# Designing a nanobody against primosomal replication protein N

A proline sits in a loop of primosomal replication protein N from Leeia, offering a nonpolar ring for a binder to cover. Our binder is a nanobody (VHH). All structures and binding effects here are computed predictions and may be mistaken.

Target sequence: MQASNQVLLRGKVQERQALAYTPAGTPVSRFQIAHQSVQVEAGRQREVQCTIEAVALGPLATELDRLPGDVEHTFSGFLAAKSLRYPRPILHVTAVLNETSI

Starting nanobody: QVQLQESGGGTVQPGGSLKLSCSAAPEFASSITYMGWFRQAPGQEREFVAGISLRDGKTYYADSVKGRFTISRDNAMNAVYLQMNSVKAEDTAVYYCAANLEDDDGDIIALYQYWGQGTQVTVSS

The predicted pose of the binder on its target:
Amino acid sequence: MQASNQVLLRGKVQERQALAYTPAGTPVSRFQIAHQSVQVEAGRQREVQCTIEAVALGPLATELDRLPGDVEHTFSGFLAAKSLRYPRPILHVTAVLNETSI
Amino acid sequence: QVQLQESGGGTVQPGGSLKLSCSAAPEFASSITYMGWFRQAPGQEREFVAGISLRDGKTYYADSVKGRFTISRDNAMNAVYLQMNSVKAEDTAVYYCAANLEDDDGDIIALYQYWGQGTQVTVSS
């Protein structure tokens, strides 16, 4: 089995950049996911918010480029460093999950 | 700001050939890591055609042009070319040159960042 690296994050698309392309011509969507929720940590409720940079490649990138920014979506993907110099994690989105019962 | 200049567009008959050129100002040529060609027909999305690494010469082609188009680079690294053979009506479009510059940060995903103004190719009988 490969090592686990899975993130589910519900949020709104913000700061969407124009669709870009890799050297091989693969489309790339770049945006921010703004998350807000209430979580339980150490037995206490905490309001949390965060924003994470996200990317998607291939046909999914084209689909995500059209998502409405005023609606929450659930993103599935993995974390990887943005760059060698600035290795902060960004979310590589591999799926957008169904909104049912969420 | 990288400036890219395309040339070589024009009208060509189906089955014919045409060669496009793209040059960058000499002060940017050593910083460019990839160059490529995109095209856009009226009312359609911009479409990848071909790309080349200026570091190792590796080439990439859209399936629609494989075997018909060849991307190449000048030995002086000042220009890239798109040789278009066996052209079809579907190849009619504005062709754009694009480039990526070397990034100090070592970004994991390389992207075409700079674009030329475009050159028209028209395939007509």
């Amino acid at each position: 089995m490969q090592a686990s690296n899975q993130v589910l994050l519900r949020g709104k698309v913000q700061e969407r950049q124009a669709l870009a392309y890799t050297p091989a011509g693969t489309p790339v969507s770049r945006f921010q996911i703004a998350h807000q929720s209430v979580q339980v940590e150490a037995g206490r409720q905490r309001e949390v918010q965060c924003t994470i940079e996200a990317v998607a490649l291939g046909p999914l990138a084209t689909e995500l480029d059209r998502l409405p920014g005023d609606v929450e979506h659930t993103f599935s993907g993995f974390l990887a460093a943005k760059s060698l110099r600035y290795p902060r994690p960004i979310l590589h989105v591999t799926a957008v999950l169904n909104e049912t019962s969420i | 700001q990288v400036q890219l200049q395309e040339s070589g567009g024009g009208t060509v008959q189906p089955g014919g050939s045409l060669k496009l050129s793209c040059s960058a100002a000499p002060e940017f040529a050593s910083s460019i890591t990839y160059m490529g060609w995109f095209r856009q027909a009226p009312g359609q999305e911009r479409e990848f055609v071909a790309g080349i690494s200026l570091r190792d010469g590796k080439t990439y082609y859209a399936d629609s042009v494989k075997g018909r188009f060849t991307i190449s680079r000048d030995n002086a690294m000042n220009a890239v070319y798109l040789q278009m053979n066996s052209v079809k009506a579907e190849d009619t479009a504005v062709y754009y040159c694009a480039a990526n510059l070397e990034d100090d940060d070592g970004d994991i995903i390389a992207l075409y960042q700079y674009w030329g103004q475009g050159t028209q190719v028209t395939v007509s009988s």

Numbering runs sequentially along each chain, without an antibody numbering scheme. The proline is target P23, near strand residues A20, Y21, T22, V28 and R30. The nanobody's CDR3 also reaches a second target loop, K82 to Y86. Changes are always in the binder, and each design is built from and compared with the baseline, the best design so far.

## CDR3 and its neighbors

The first design changes L to F at position 111 and Y to E at position 112. L111 rests against target A20, Y21, T22, V28 and R30. Y112 lies along target Y21 to P23, hydrogen bonding to the backbones of Y21 and P23. The result is a far poorer predicted binder, with no reliable pose. Trading a well-packed ring for a charge is plausibly costly, though F111 may share the blame.

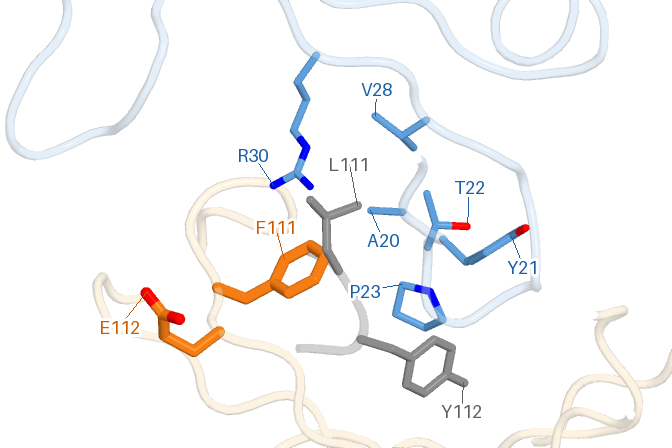
L111F and Y112E overlaid on the baseline pose near target A20 to P23, V28 and R30, with old side chains gray, new ones orange and target residues blue. Here and below, any dashes link polar atoms that lie close in one sampled model; some don't hold up in repeat predictions, and the text doesn't count them.

Next come F to Y at position 28, I to L at 109 and L to P at 111. Binder F28 has no lasting target contact, I109 touches target V55, and L111 covers the strand surface. Computed binding drops sharply, and the placement becomes uncertain. Proline may distort the CDR3 backbone, but its effect is not isolated.

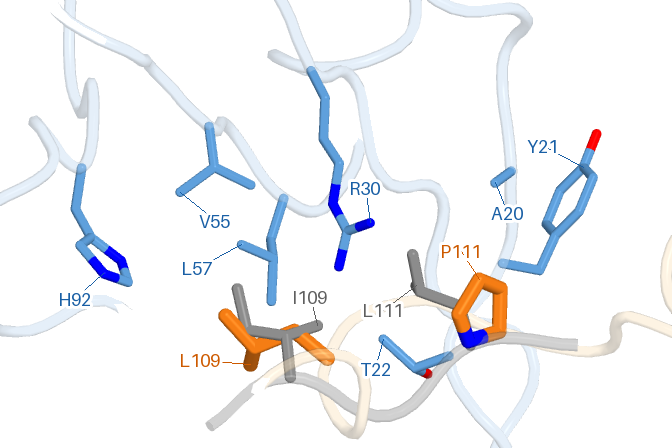
I109L and L111P near target A20, Y21, R30, V55 and H92.

Another design changes Y to K at position 34 in CDR1, A to Y at 110 and Y to R at 112. All the original residues touch target P23. It ranks far lower, and no dependable complex emerges. Added charge and bulk around a nonpolar ring could both be responsible.

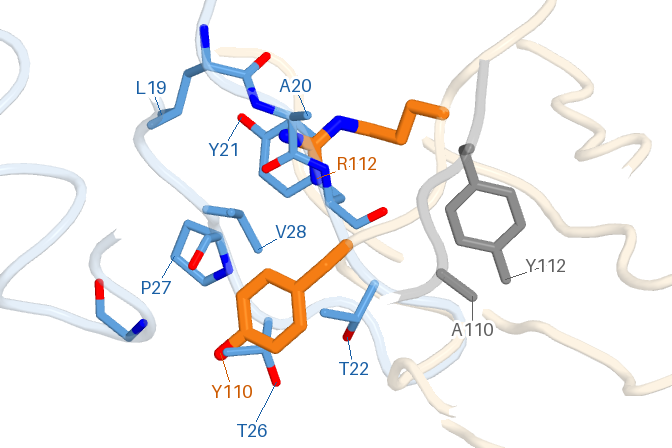
Y112R and A110Y overlaid on the baseline pose near target A20, Y21, T22 and V28.

Now we change D to T at position 105, D to S at 107 and Y to F at 112. D105 hydrogen bonds through its backbone to target S83, L84 and R85 and lies against R85 and Y86. D107 grazes target K82 and S83, while Y112 lines Y21 to P23. This is a predicted loss. F112 keeps the packing but lacks the hydroxyl that bonds to the P23 backbone, a likely cost. T105 also stops packing against R85, and binder I108 loses its backbone bond to target K82. A new salt bridge from binder D104 to R85 apparently does not compensate.

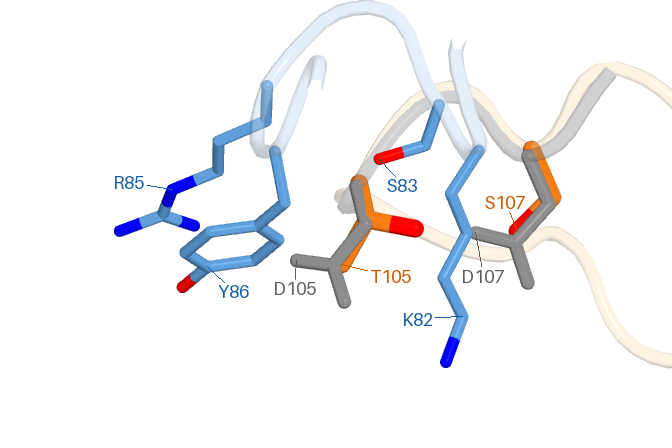
D105T and D107S beside target K82, S83, R85 and Y86.

The following design combines G to D at position 51, G to R at 106 and Y to S at 112. G51, in CDR2, brushes target P23, G106 bonds backbone to backbone with target L84, and Y112 supplies its ring and hydroxyl. The calculation strongly disfavors it and finds no convincing pose. Losing the ring again is suspect, although replacing either glycine could also cause crowding.

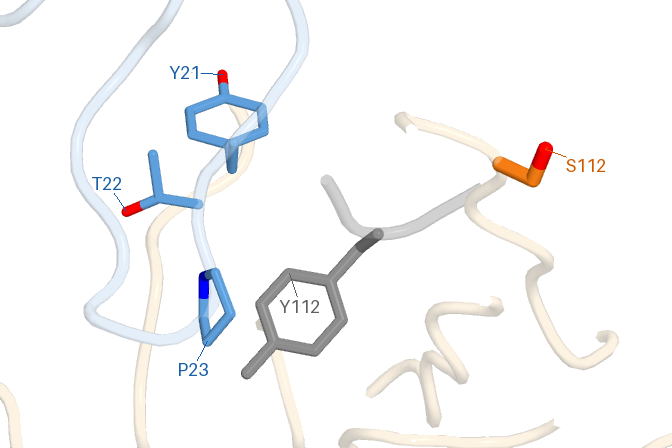
Y112S overlaid on the baseline pose beside target Y21, T22 and P23.

A single change, L to N at position 111, replaces the side chain spanning target A20 to T22, V28 and R30. Computed binding goes down. N111 hydrogen bonds to R30 but packs only against A20, and binder G106 loses its bond to target L84. Even with added contacts from binder I109, the new polar bond seems a poor trade for nonpolar coverage.

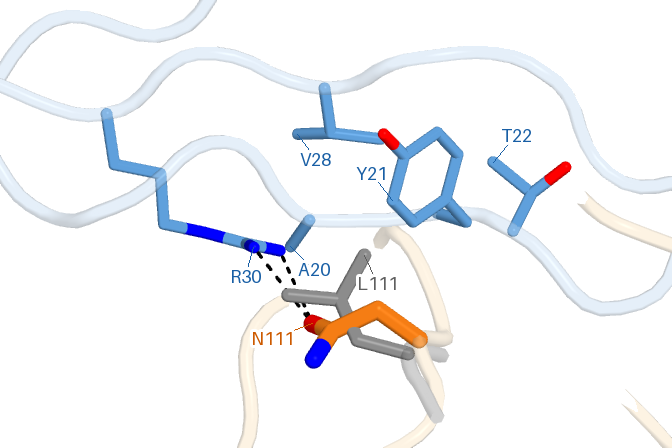
L111N with target A20, Y21, T22, V28 and R30.

## Around the target's proline

Changing Y to T at position 34 replaces a ring that leans on target P23. The design ranks about level with the baseline, which is still the starting sequence. T34 also reaches P23, suggesting that this contact does not need an aromatic ring.

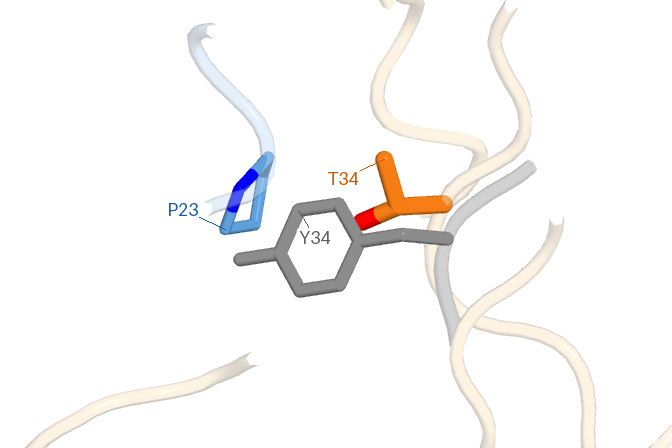
Y34T beside target P23.

Next is A to Q at position 110, where a methyl group touches target P23. This is a better predicted binder and becomes the baseline. Q110 still meets P23, and binder I109 gains contact with target H92. The longer side chain may settle CDR3 differently, but the contacts offer little explanation.

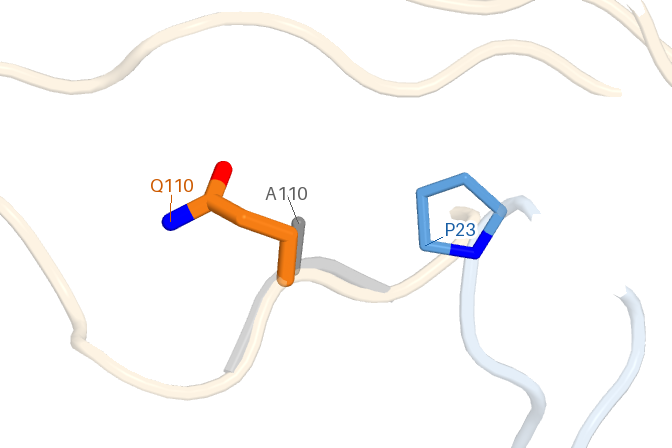
A110Q beside target P23.

With Q110 in place, we change D to Q at position 104 and I to T at 109. D104 skims target R85, while I109 rests on target V55 and H92. The pair ranks lower. Q104 makes no persistent contact, and T109 touches target V28 instead of its former partners. Lost hydrophobic reach may outweigh a new salt bridge between binder D105 and R85.

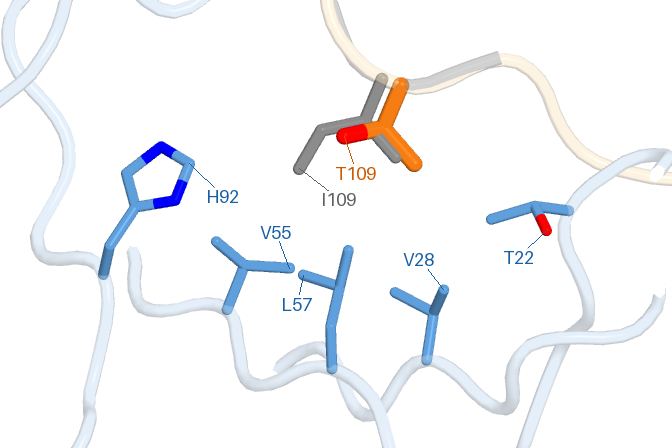
I109T among target T22, V28, V55, L57 and H92.

Changing Y to I at position 34 again replaces the ring against target P23. Computed binding is essentially unchanged. I34 keeps the contact and binder Y60 gains packing on P23, so a branched hydrocarbon appears adequate here. The baseline retains Y34.

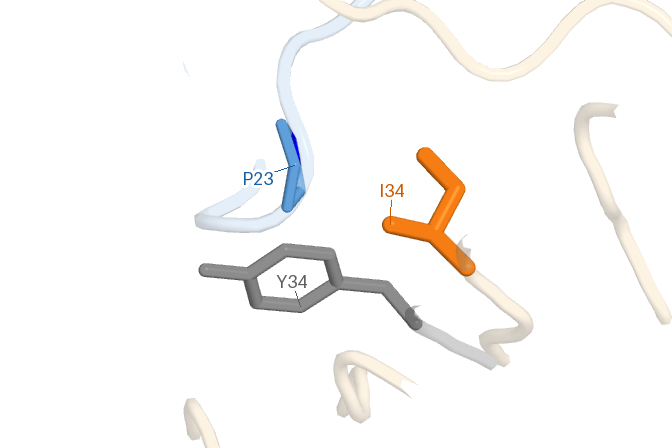
Y34I beside target P23.

## The strand surface and the second loop

The next design changes D to Y at position 104, which only grazes target R85, and L to Y at 111, on the strand surface. The calculation shows no clear preference. Y104 has no stable partner, while Y111 packs against target A20, Y21 and R30 and hydrogen bonds to R30. Position 111 can evidently hold a ring, perhaps because this one preserves more packing than asparagine does.

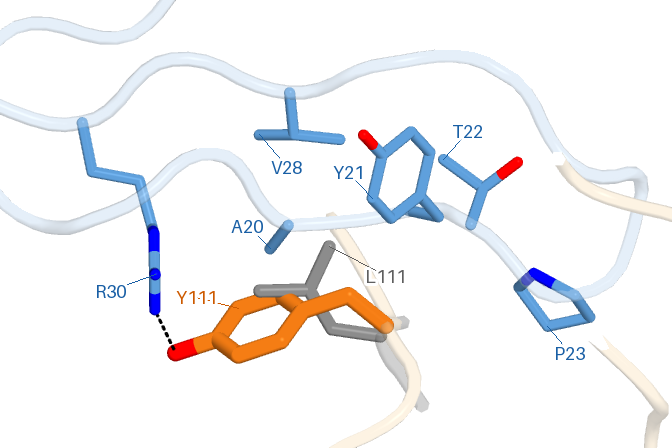
L111Y with target A20 to P23, V28 and R30.

We then change N to V at position 100, which has no regular target contact, and L to T at 111, over target A20 to T22, V28 and R30. Computed binding goes up, and both changes enter the baseline. V100 just reaches target P23, and T111 keeps A20, Y21 and V28. Target R30 now forms a salt bridge with binder D107 and a hydrogen bond with the backbone of binder I109. The smaller threonine may free R30 while preserving useful packing, though V100 could contribute too.

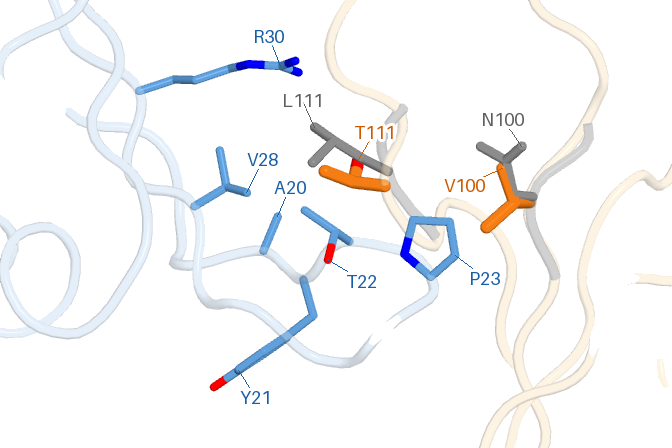
L111T and N100V near target A20 to P23, V28 and R30.

From here, a design changes G to D at position 106 and T to P at 111. G106 has its backbone bond to target L84, and T111 touches target A20, Y21 and V28. It is disfavored by the calculation. D106 loses that bond, P111 holds only A20, and the salt bridge from binder D107 to target R30 disappears. Either change might unseat this stretch of CDR3.

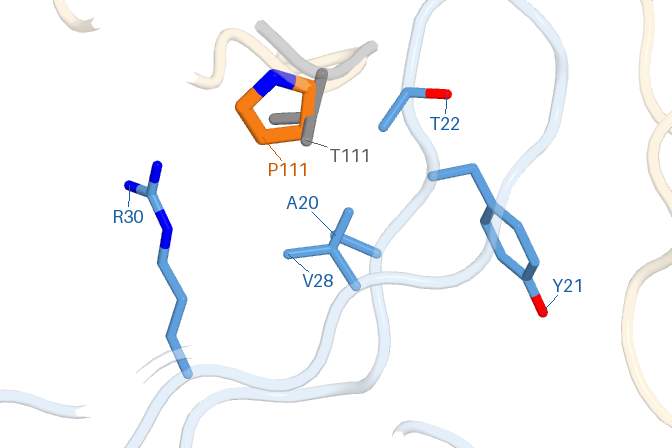
T111P near target A20, Y21, T22, V28 and R30.

Another pair is Y to F at position 34, against target P23, and I to E at 108, which in this baseline lightly touches target A81 and K82. The ranking hardly moves, and neither change is kept. F34 still covers P23, so the hydroxyl seems dispensable. E108 finds no lasting partner, and binder G106 loses its bond to target L84 without an evident net cost.

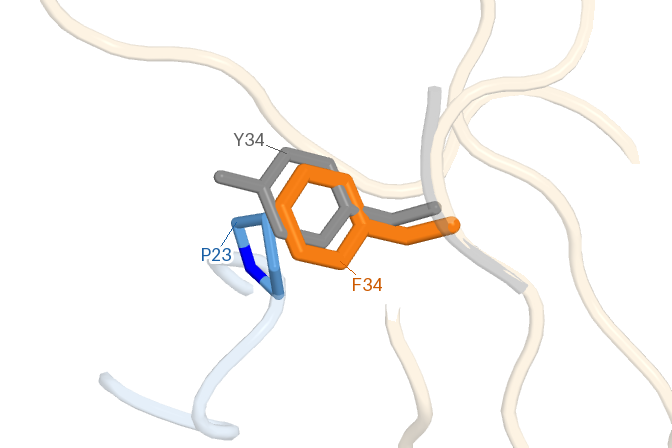
Y34F beside target P23.

## CDR1 and the interface rim

Now come T to L at position 33 and D to E at 104, neither of which consistently touches the target in this baseline. Predicted binding stays about the same. L33 remains out of contact and E104 only brushes target R85, which probably explains the lack of effect. The baseline stands.

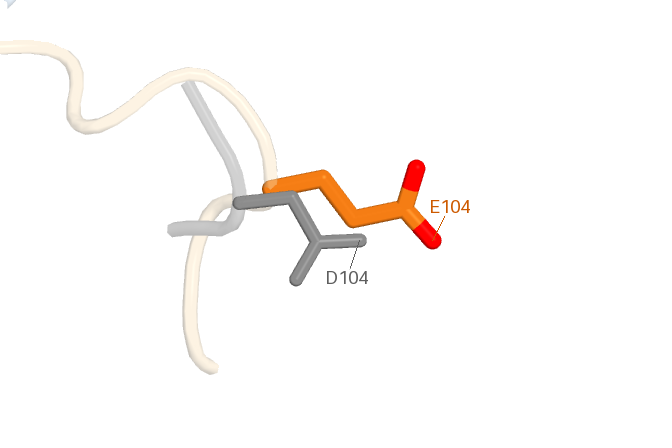
D104E, with no target residue close enough to be drawn.

The next design takes T to L at position 33, V to L at 100 and G to F at 106. T33 is away from the target, V100 grazes target P23, and G106 meets target L84 through its backbone. The outcome is a predicted gain, and all three changes carry forward. L100 packs against P23, while F106 keeps the backbone bond and adds packing on L84. Binder I108, Y60 and W115 gain contact with target L84, P23 and Y21 respectively, although binder D107 loses its salt bridge. Broader nonpolar contact is the likely benefit, since L33 still has no partner, but neither L100 nor F106 is tested alone.

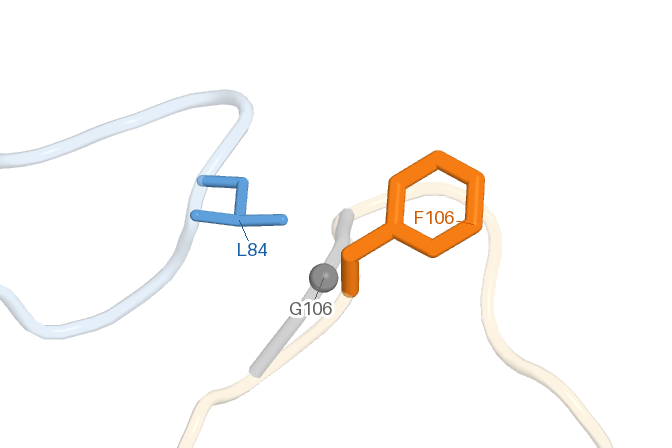
G106F beside target L84.

We also change Y to R at position 34, where the ring rests on target P23. This is a poorer predicted binder. R34 still touches P23 and binder R46 reaches target Y21, but binder Y60 loses target P23 and A24. Since T, I and F are tolerated here, arginine's charge or length probably disturbs the packing.

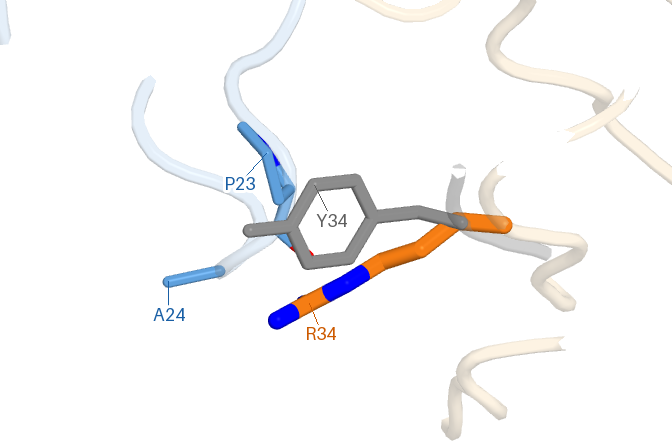
Y34R near target P23 and A24.

## What this target wants from a binder

The best design carries L33, L100, F106, Q110 and T111. It is a far better predicted binder than the start, with a confidently modeled interface.

Final nanobody: QVQLQESGGGTVQPGGSLKLSCSAAPEFASSILYMGWFRQAPGQEREFVAGISLRDGKTYYADSVKGRFTISRDNAMNAVYLQMNSVKAEDTAVYYCAALLEDDDFDIIQTYQYWGQGTQVTVSS

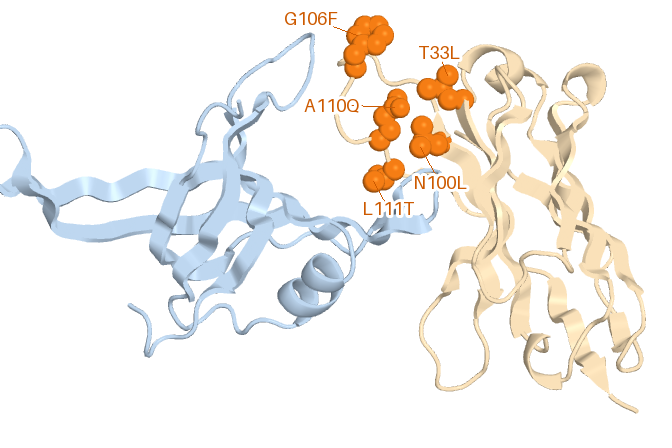
The final complex, with the target pale blue, the binder pale orange and side chains that differ from the start as orange spheres.

The predictions favor enclosing target Y21 and P23 in largely uncharged side chains. Binder Y112 appears central, offering both a ring and a hydroxyl; every design replacing it ranks lower, though always with other changes. Binder Y34, Y60 and L100 surround P23, while framework F38 and W115 meet Y21 and F48 covers target A24 and G25. Position 34 accepts varied uncharged residues, and glutamine is favored over alanine at 110.

On the strands, the calculation favors a side chain at 111 that keeps contact with target A20 and Y21, as threonine does, and a hydrophobic I109 reaching target V55 and H92. At the second loop, it favors backbone bonds from binder positions 105, 106 and 108, together with nonpolar packing on target L84, as F106 provides.

The predictions argue against arginine at 34, asparagine at 111 and, less directly, proline at 111. A new hydrogen bond or salt bridge does not appear to repay lost packing on this surface.